The target is a replicative helicase loader/inhibitor from Oscillospiraceae, with this sequence: MTRQEVKRFMAVIRAAYPSFYKDADPGTLRAATELWAKSLAPLSYADAGRALEVLLRQNPYPPTVADVWKAAQQVRSTLRLRRAPVFRLPEKGDEHGTEERH

The starting binder is an antibody Fv: VH: EVQLVESGGGLVQPDGSLRLSCAVSGYSVEDAPWQNWIRQTPGKGLEWVASVHGESLKIYNPSVKGRITISRDGSKNTFYLQMNSLRAEDTAVYYCAKLAYLDGAAVFAVWGQGTLVTVSS VL: DIQLTQSPSSLSASVGDRVTITCRASKSIYLRGKNLLNWYQQKPGRAPKLLIYAASSLQSGVPSRFSGSGSGTHFTLTISSLQPEDFATYYCQQAVYYPFTFGQGTKVEIK

Here is the predicted structure of the unmutated complex.
Amino acid sequence: MTRQEVKRFMAVIRAAYPSFYKDADPGTLRAATELWAKSLAPLSYADAGRALEVLLRQNPYPPTVADVWKAAQQVRSTLRLRRAPVFRLPEKGDEHGTEERH
Amino acid sequence: EVQLVESGGGLVQPDGSLRLSCAVSGYSVEDAPWQNWIRQTPGKGLEWVASVHGESLKIYNPSVKGRITISRDGSKNTFYLQMNSLRAEDTAVYYCAKLAYLDGAAVFAVWGQGTLVTVSS
Amino acid sequence: DIQLTQSPSSLSASVGDRVTITCRASKSIYLRGKNLLNWYQQKPGRAPKLLIYAASSLQSGVPSRFSGSGSGTHFTLTISSLQPEDFATYYCQQAVYYPFTFGQGTKVEIK
């Protein structure tokens, strides 16, 4: 993923767990974004989306970078399983849709 | 003050349908707290039924798979449980509940009063 | 799925007694440094009320005679000196993975 794709990906996570991130320090969020961008660089945005779909259906806690990688590996090894048709990551120009839904 | 109020319970025949409502006050369902239904059968205890988050993230207990749909209506600050093909084992008191985090632990912090659903043959 | 088994299913005790209820999980409920087991009290005709979260943390407003302990797959709820208002059914609940599951309950009767 590009840095911009990682920002969108993390914005979806924040929207899914708003009470968990309500008081997050902006400097801490920037540092986390840089770490996630470096760690997730080899992972495509589409694969990250499939991994996140699995993670959001496992438990009510926000995922770590390690959780994302583990879920991405599981999705690849079980790619013959059906996909959940109702969830996808936001596309370009839709960065605020999840946070600002209305 | 956060409050949840269930309605729509009652007597229904097998294979019938019923829609439960949970009216929310003290926060907006659109601000994305997890909204939950939990049921309690006489003698069986408590069973989590479904959760909804946002528009499309819906999670169901396998025991109700394909028969139950959770949904929300942000304009009415309400969420719903649509129950179809009802069976005797669906007879229960149905609670709506708000998930909260206490020191990072997920809990059912606020519960409604419950609404009784009776499926009689 | 994580199954929770409580023991005993019911008990009778006198006011002032120490009561211990156990909850066994079929899988570890330890996640990210926490044992994510909660305890609820339910009185007849009422919704459940949170007592203990994360195995051992006491919810605000809950009397200090209630305590929780345990880790991994074995957990206990203790009432150090049973009071008449403690007549209720007690449930453990795991909050680690969907489906969320509850123990079958322990009914405490006071003589």
């Amino acid at each position: 993923m590009t840095r911009q794709e990682v920002k969108r990906f993390m914005a979806v996570i924040r929207a899914a767990y708003p009470s968990f991130y309500k008081d997050a320090d902006p400097g801490t969020l920037r540092a986390a974004t840089e770490l996630w961008a470096k760690s997730l660089a080899p992972l495509s945005y589409a694969d990250a989306g499939r991994a996140l779909e699995v993670l959001l259906r496992q438990n009510p806690y926000p995922p770590t970078v390690a959780d994302v990688w583990k879920a991405a590996q599981q999705v690849r090894s079980t790619l013959r399983l059906r996909r959940a048709p109702v969830f996808r990551l936001p596309e370009k120009g839709d960065e605020h849709g999840t946070e600002e839904r209305h | 003050e956060v409050q949840l109020v269930e309605s729509g319970g009652g007597l229904v025949q097998p294979d019938g349908s019923l829609r439960l409502s949970c009216a929310v006050s003290g926060y907006s369902v659109e601000d994305a707290p997890w909204q939950n239904w939990i049921r309690q059968t006489p003698g069986k205890g408590l069973e989590w039924v479904a959760s909804v988050h946002g528009e499309s993230l819906k999670i169901y207990n396998p025991s109700v798979k394909g028969r139950i749909t959770i949904s929300r209506d942000g304009s009415k600050n309400t969420f719903y449980l649509q129950m179809n093909s009802l069976r005797a084992e669906d007879t229960a008191v149905y609670y709506c509940a708000k998930l909260a985090y206490l020191d990072g632990a997920a809990v059912f912090a606020v519960w409604g009063q419950g609404t009784l659903v009776t499926v009689s043959s | 799925d994580i199954q929770l088994t409580q023991s005993p299913s019911s008990l009778s005790a006198s006011v002032g007694d120490r009561v211990t209820i156990t909850c066994r999980a079929s899988k570890s409920i330890y996640l990210r440094g926490k044992n994510l087991l909660n305890w609820y009290q339910q009185k007849p005709g009422r919704a459940p009320k949170l007592l203990i979260y994360a195995a051992s943390s006491l919810q605000s407003g809950v009397p200090s005679r209630f305590s929780g302990s345990g880790s991994g797959t074995h957990f206990t709820l203790t009432i150090s000196s049973l009071q008449p208002e403690d007549f209720a059914t007690y449930y453990c609940q795991q909050a680690v993975y969907y489906p969320f599951t509850f123990g079958q309950g322990t009914k405490v009767e006071i003589k």

Numbering is sequential along each chain. Binder residues are marked heavy-chain or light-chain, and unmarked residues belong to the target. All structures and binding effects here are model predictions, and experiments might show otherwise.

The site comprises target residues Ala15 to Phe20, the stretch from Leu56 to Pro62, where a helix runs into a loop, and nearby Thr64 and Asp67. In the starting design, heavy-chain Tyr101 and Ala106 lie against Pro60 and Tyr61, and light-chain Leu31, Leu36 and Ala95 also meet Tyr61. Each trial alters the working design, meaning the best one so far.

Trial 1 makes two changes, heavy-chain Tyr101Phe and light-chain Tyr98Arg. The first tyrosine contacts Phe20, Pro60 and Tyr61 and hydrogen-bonds to the Pro60 backbone; the second covers Arg57 through Pro60. The variant is predicted to bind worse and is set aside. No reliable pose emerges, so it is only an inference that a flexible, charged arginine replaces the ring poorly.

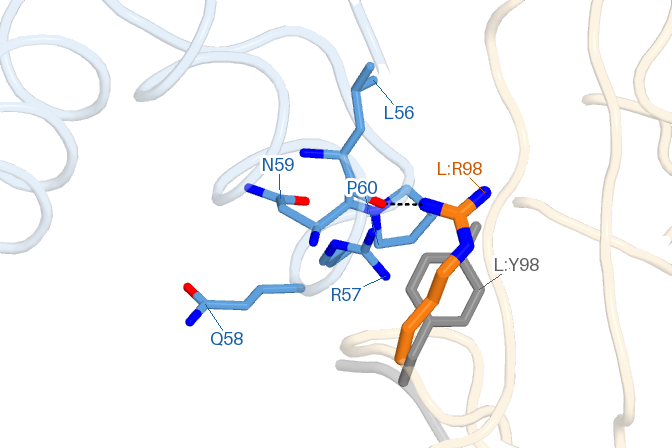
Light-chain Tyr98Arg beside Leu56 to Pro60, with the old side chain gray, the new one orange and target residues blue. In every panel, a dashed line is a polar contact in that particular model; the text follows the consensus of the predictions, so the two can differ.

Trial 2 combines heavy-chain Leu99Lys and Tyr101Ala with light-chain Leu36Met. The heavy-chain leucine has no steady contact, while the tyrosine and the light-chain leucine both meet Tyr61. Together the changes are predicted to diminish binding greatly and are dropped. The complex cannot be modelled with confidence, but alanine plausibly leaves the tyrosine's space unfilled.

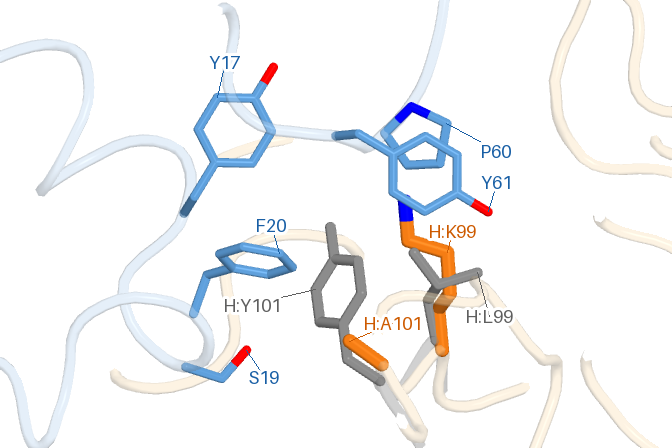
Heavy-chain Tyr101Ala and Leu99Lys, overlaid on the earlier pose, near Phe20, Pro60 and Tyr61.

Trial 3 pairs heavy-chain Ser56Gly, at a position without steady contact, with heavy-chain Tyr101Met, at the ring touching Phe20, Pro60 and Tyr61. Predicted binding is about unchanged, and the working design stays. Methionine reaches the same residues without the hydrogen bond, and glycine grazes the target's C-terminus. Nonpolar packing may supply much of what the tyrosine offers, though new contacts elsewhere could be compensating.

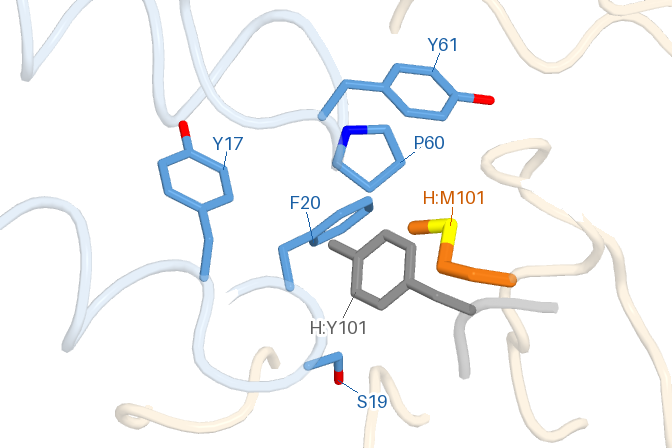
Heavy-chain Tyr101Met among Phe20, Pro60 and Tyr61.

Trial 4 introduces heavy-chain Trp34Asn with light-chain Val96Ala and Tyr98Phe. The tryptophan only brushes Ala16 and Tyr17, the valine skirts Gln58 to Tyr61, and the tyrosine covers Arg57 through Pro60. This set is predicted to boost binding and enters the working design. Asparagine hydrogen-bonds to Ser19, alanine stays peripheral, and phenylalanine retains both the packing and a backbone bond to Gln58. The gain may reflect the new polar contact, the less polar ring, or both.

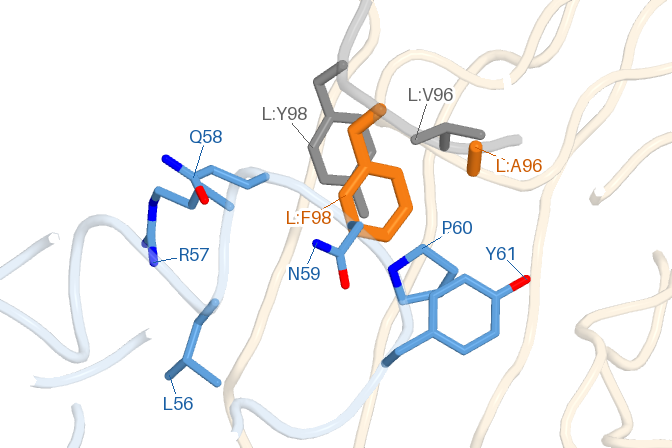
Light-chain Tyr98Phe and Val96Ala along Leu56 to Tyr61.

Trial 5 tests heavy-chain His53Phe and light-chain Arg32His. The histidine now sits loosely by Ala16 and Pro60, while the arginine contacts Asn59, Tyr61 and Pro62 and forms a salt bridge with Asp67. The variant is predicted to bind better, and both changes are kept. Phenylalanine settles against Tyr17 and Pro60, and heavy-chain Gly54 gains a backbone bond to Ala16. The new histidine rests on Thr64 and hydrogen-bonds to Asp67. A nonpolar ring probably suits the tyrosine and proline surfaces, and the salt bridge appears dispensable.

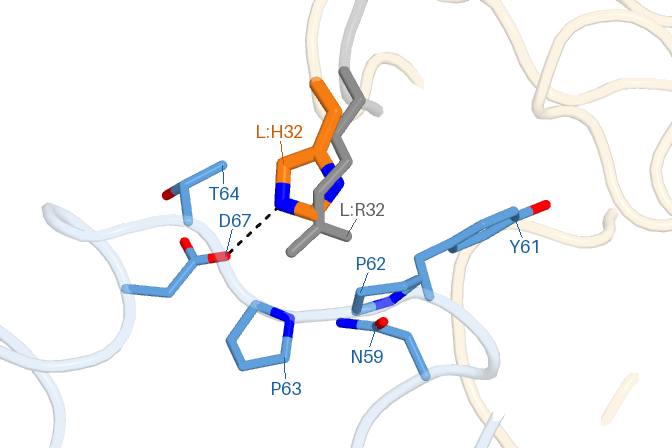
Light-chain Arg32His near Tyr61, Thr64 and Asp67.

Trial 6 applies heavy-chain Phe53His with light-chain Tyr97Ile and Phe98Tyr. The phenylalanines both contact Pro60, whereas the tyrosine only grazes Gln58 and Asn59. These changes are predicted to diminish binding and are not kept. Histidine bonds to the Ala16 backbone but gives up packing against Pro60, the restored tyrosine no longer covers Arg57, and isoleucine remains marginal. This suggests that the less polar rings fit better around the proline.

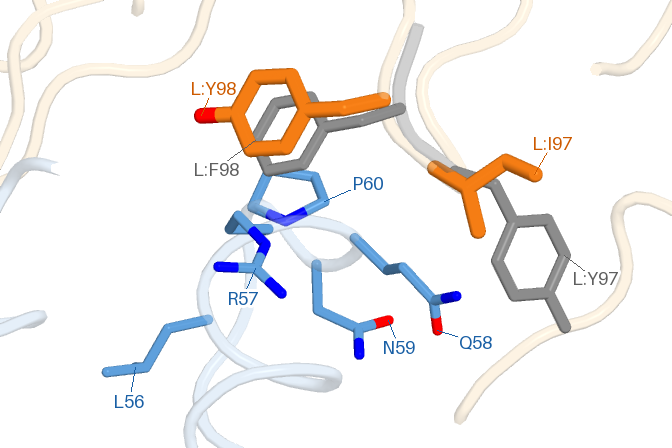
Light-chain Phe98Tyr and Tyr97Ile near Arg57 to Pro60, with the old binder overlaid on the new pose.

Trial 7 brings heavy-chain Asp31Ser and Glu55Lys together with light-chain Phe100Met. The aspartate has no steady contact, the glutamate brushes Ala15, and the phenylalanine lies against Pro60. The result is predicted to bind better and becomes the working design. Serine and lysine add no contacts, and methionine touches Pro60 only lightly, so the contacts do not explain the gain.

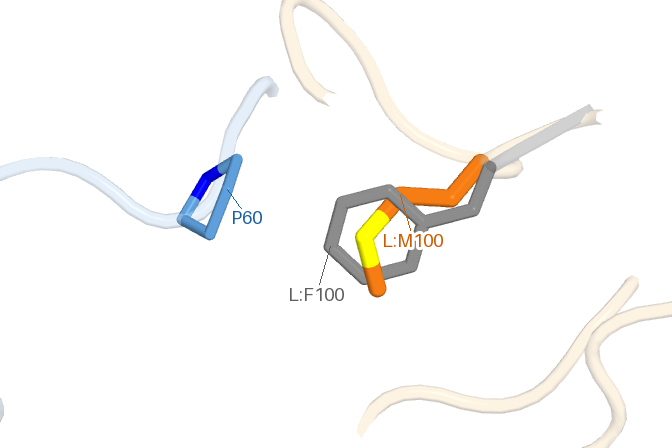
Light-chain Phe100Met beside Pro60.

Trial 8 makes heavy-chain Ala105Gln with light-chain Leu36Tyr and Phe98Asn. The alanine grazes Tyr61, the leucine presses against it, and the phenylalanine spans Arg57 to Pro60. Predicted to bind far worse, the variant is discarded. Asparagine bonds to the Arg57 backbone but covers less of the loop. Although the new tyrosine still meets Tyr61, heavy-chain Ala106 loses its hold there, perhaps because added bulk crowds the ring.

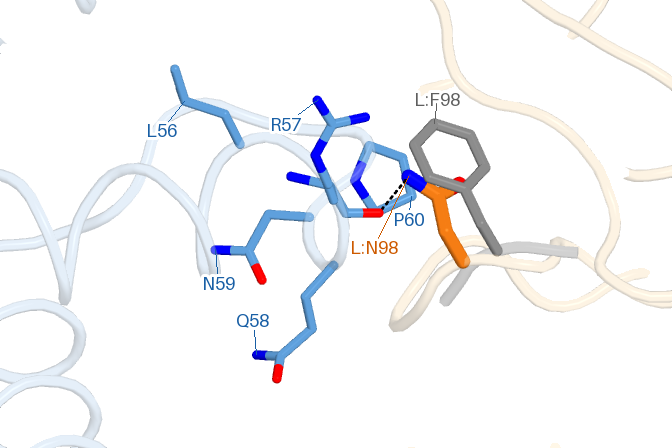
Light-chain Phe98Asn along Leu56 to Pro60.

Trial 9 joins heavy-chain Leu99Val to light-chain Leu31Tyr and Tyr97Leu. Of the old residues, only light-chain Leu31 makes firm contact, with Asn59 and Tyr61. The combination is predicted to diminish binding and is dropped. The new tyrosine adds hydrogen bonds to Asn59 and Asp67, but heavy-chain Phe53 slips off Pro60. The extra polar bonds may not repay that lost packing.

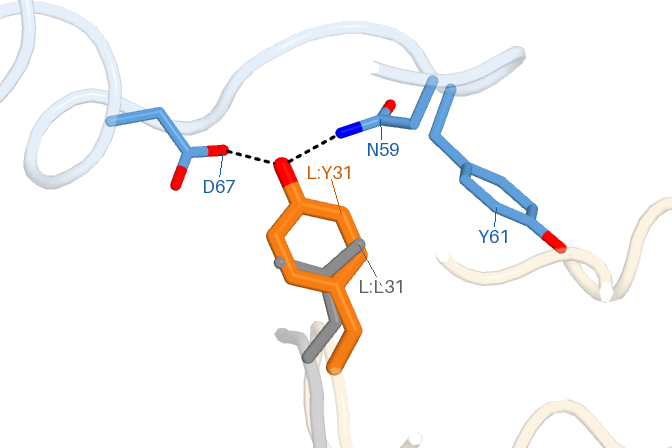
Light-chain Leu31Tyr with Asn59, Tyr61 and Asp67.

Trial 10 tests heavy-chain Gly104Asp with light-chain Ala95Leu and Phe98Leu. The glycine brushes Phe20 and Tyr61, the alanine's backbone bonds to Tyr61, and the phenylalanine covers Arg57 to Pro60. This variant is predicted to bind much worse and is not retained. Its pose is uncertain; one possibility is that larger side chains find no room beside Tyr61.

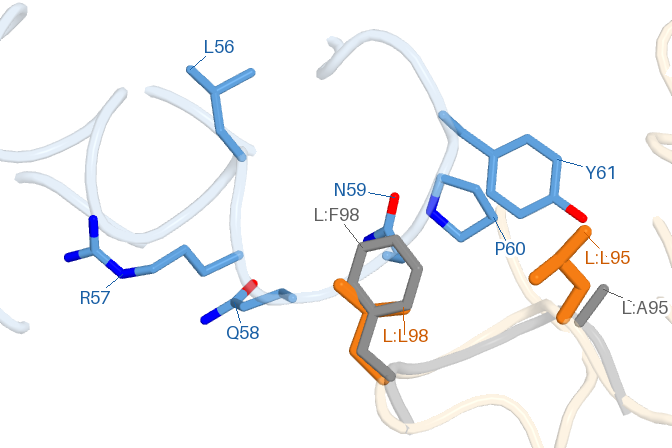
Light-chain Phe98Leu and Ala95Leu, overlaid on the earlier pose, along Leu56 to Tyr61.

Trial 11 makes light-chain His32Arg, Leu36Ala and Phe98Tyr. The histidine engages Thr64 and Asp67, the leucine Tyr61, and the phenylalanine Arg57 to Pro60. The changes are predicted to diminish binding, so the working design stands. Arginine regains its salt bridge and the other two keep their partners, yet heavy-chain Tyr101 and light-chain Ala95 lose contacts with Tyr61. A looser enclosure of that ring may outweigh the charge pairing.

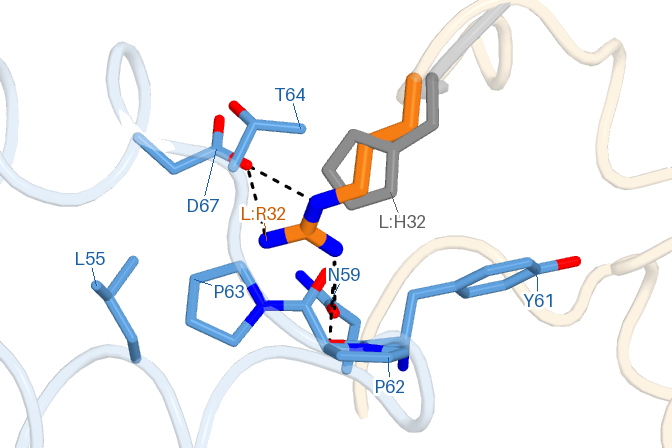
Light-chain His32Arg near Asn59, Tyr61, Pro62, Thr64 and Asp67.

Trial 12 pairs light-chain Leu36Asn and Ala96Phe. The leucine lies against Tyr61, and the alanine skirts Gln58 to Tyr61. The pair is predicted to diminish binding sharply and is rejected. Phenylalanine bonds to Asn59 through its backbone, asparagine scarcely reaches Tyr61, and light-chain Ala95 loses its bond there. A polar amide is probably a poor substitute for leucine against an aromatic ring.

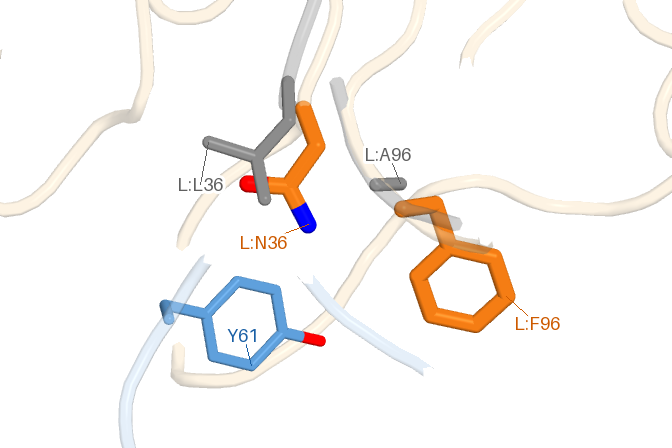
Light-chain Ala96Phe and Leu36Asn around Tyr61.

Trial 13 combines heavy-chain Tyr101Lys with light-chain Leu36Tyr and Ala95Thr. All the old residues contact Tyr61, and the tyrosine also reaches Ser19, Phe20 and Pro60. The variant is predicted to bind far worse and is set aside. No dependable structure is available, but new charge and bulk could both disturb this largely nonpolar cluster.

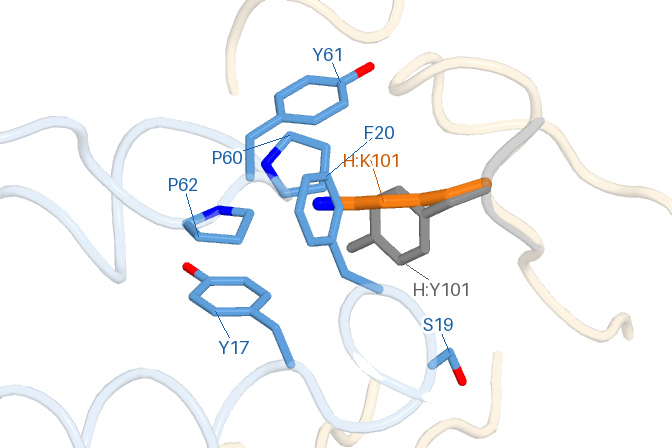
Heavy-chain Tyr101Lys, overlaid on the earlier pose, near Ser19, Phe20, Pro60 and Tyr61.

Trial 14 applies heavy-chain Asn34Asp and Tyr101Phe with light-chain Leu36Ser. The asparagine now only grazes Ser19, the tyrosine bonds to the Pro60 backbone, and the leucine contacts Tyr61. These changes are predicted to diminish binding greatly, and none is kept. Aspartate bonds to Ser19, while phenylalanine keeps the packing but not the hydrogen bond. Serine hardly reaches Tyr61 and light-chain Ala95 again loses its bond, consistent with the leucine helping to position that ring.

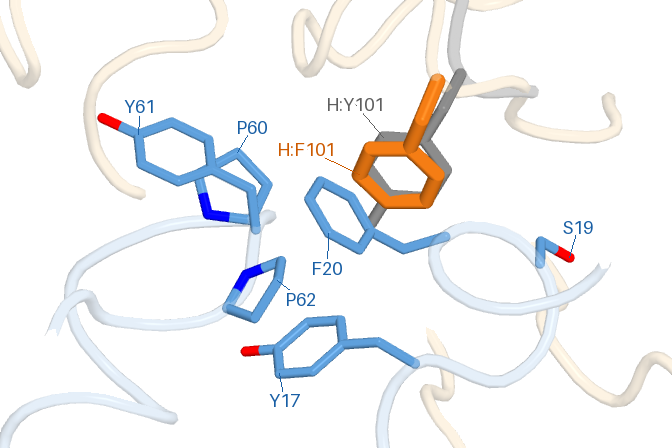
Heavy-chain Tyr101Phe among Ser19, Phe20, Pro60 and Tyr61.

Trial 15 exchanges aromatic residues through heavy-chain Phe53Tyr and light-chain Tyr97Phe and Phe98Trp. Both old phenylalanines contact Pro60, and the tyrosine brushes Gln58 and Asn59. The variant is predicted to bind worse and is dropped. The new tyrosine bonds to the Leu56 backbone but leaves Pro60, tryptophan no longer covers Arg57, and heavy-chain Gly54 loses its Ala16 bond. Ring size and polarity seem to matter beyond aromatic character alone.

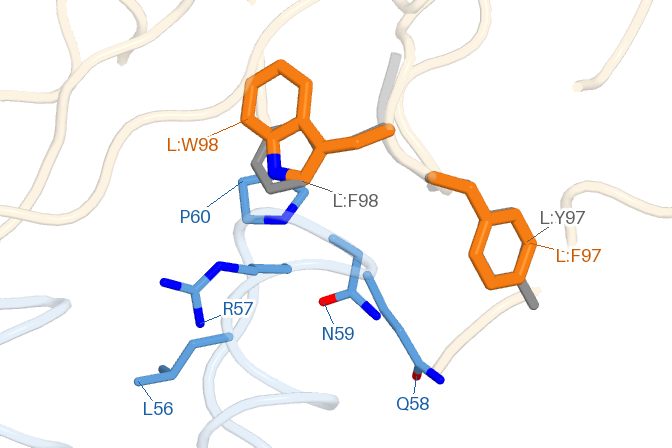
Light-chain Phe98Trp and Tyr97Phe along Leu56 to Pro60.

Trial 16 introduces heavy-chain Gly54Glu and Leu57Pro with light-chain Leu31Phe. The old residues respectively bond to the Ala16 backbone, contact Leu56, and lie against Asn59 and Tyr61. The set is predicted to diminish binding and is not adopted. Proline and phenylalanine preserve their predecessors' contacts, but the Ala16 bond disappears and heavy-chain Phe53 leaves Tyr17 and Pro60. Removing glycine and adding proline may reshape this binder loop.

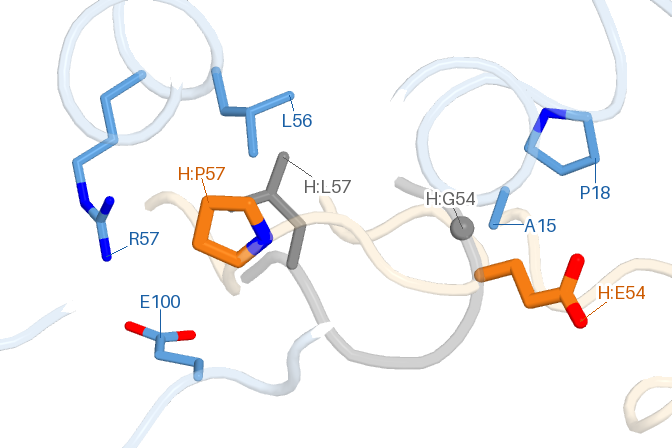
Heavy-chain Leu57Pro and Gly54Glu near Ala15, Pro18, Leu56 and Arg57, with the old binder overlaid on the new pose.

Trial 17 pairs heavy-chain Tyr101Leu and Gly104Trp. The tyrosine links Ser19 and Phe20 with Pro60 and Tyr61, while the glycine lightly touches Phe20 and Tyr61. The variant is predicted to bind much worse and is discarded. Leucine retains only Phe20, and tryptophan merely grazes Pro62. Branched leucine may lack the reach that lets tyrosine or methionine span both target segments.

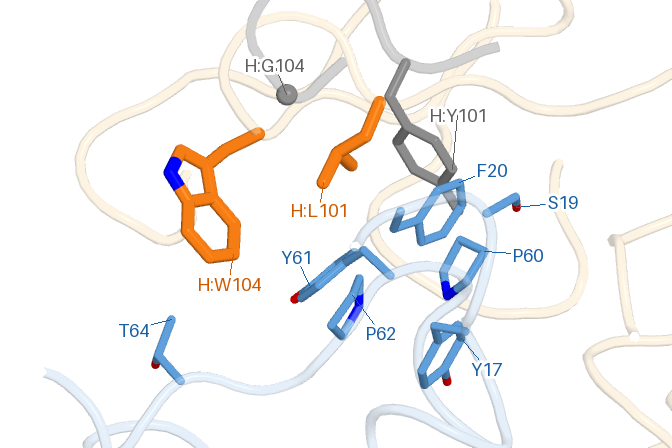
Heavy-chain Tyr101Leu and Gly104Trp near Phe20, Pro60, Tyr61 and Pro62.

Trial 18 combines heavy-chain Phe53Ser with light-chain Leu31Tyr and Phe98Ala. Both phenylalanines rest against Pro60, and the leucine meets Asn59 and Tyr61. The changes are predicted to diminish binding and are not kept. The pose shifts: serine bonds to the Ala16 backbone, tyrosine takes over the Asp67 bond from light-chain His32, and alanine only brushes Asn59. New hydrogen bonds apparently fail to replace the two rings.

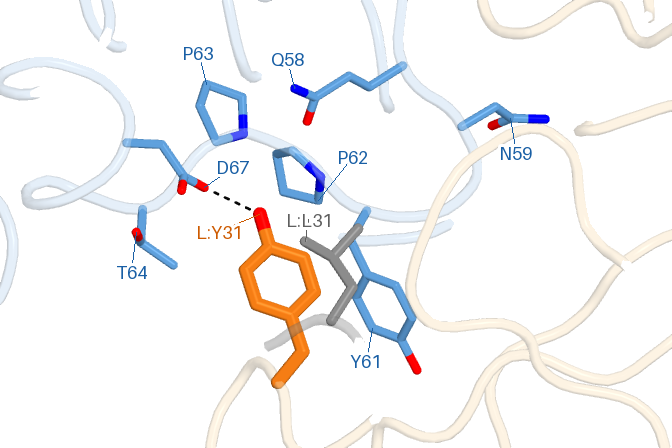
Light-chain Leu31Tyr near Tyr61, Thr64 and Asp67.

The best design overall comes from trial 7 and is predicted to bind far better than the start. It carries heavy-chain Asp31Ser, Trp34Asn, His53Phe and Glu55Lys, with light-chain Arg32His, Val96Ala, Tyr98Phe and Phe100Met.

Its sequence is: VH: EVQLVESGGGLVQPDGSLRLSCAVSGYSVESAPNQNWIRQTPGKGLEWVASVFGKSLKIYNPSVKGRITISRDGSKNTFYLQMNSLRAEDTAVYYCAKLAYLDGAAVFAVWGQGTLVTVSS VL: DIQLTQSPSSLSASVGDRVTITCRASKSIYLHGKNLLNWYQQKPGRAPKLLIYAASSLQSGVPSRFSGSGSGTHFTLTISSLQPEDFATYYCQQAAYFPMTFGQGTKVEIK

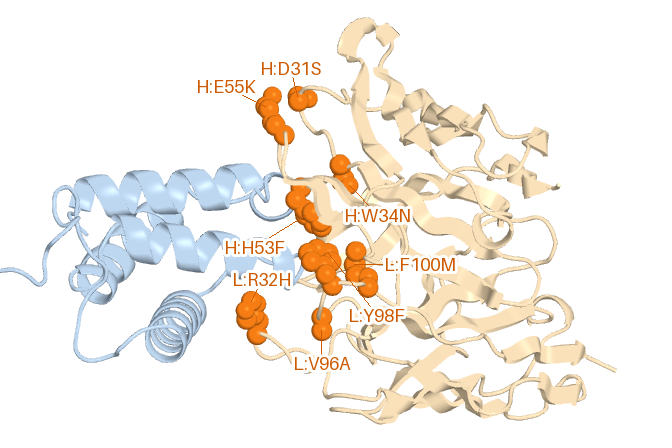
The final complex, with the target pale blue, the binder pale orange and side chains that differ from the start as orange spheres.

Because no change is tested alone, preferences at single positions remain inferences. The predictions favor close, largely nonpolar packing around Pro60 and Tyr61. Phenylalanine is preferred at heavy-chain 53, against Tyr17 and Pro60, and at light-chain 98, along Arg57 to Pro60. Heavy-chain 101 calls for a long, uncharged side chain reaching both Phe20 and Tyr61: tyrosine, or possibly methionine. Around Tyr61, the favored arrangement is leucine at light-chain 31 and 36, with alanines at light-chain 95 and heavy-chain 106 offering backbone hydrogen bonds. At the edges, heavy-chain Gly54 pairs with the Ala16 backbone, and light-chain His32 serves Asp67 without a salt bridge.

The predictions disfavor small or charged replacements for the central rings, polar residues at light-chain 36, added bulk at light-chain 95 or heavy-chain 104, and hydrogen bonds gained at the expense of packing around Pro60 and Tyr61.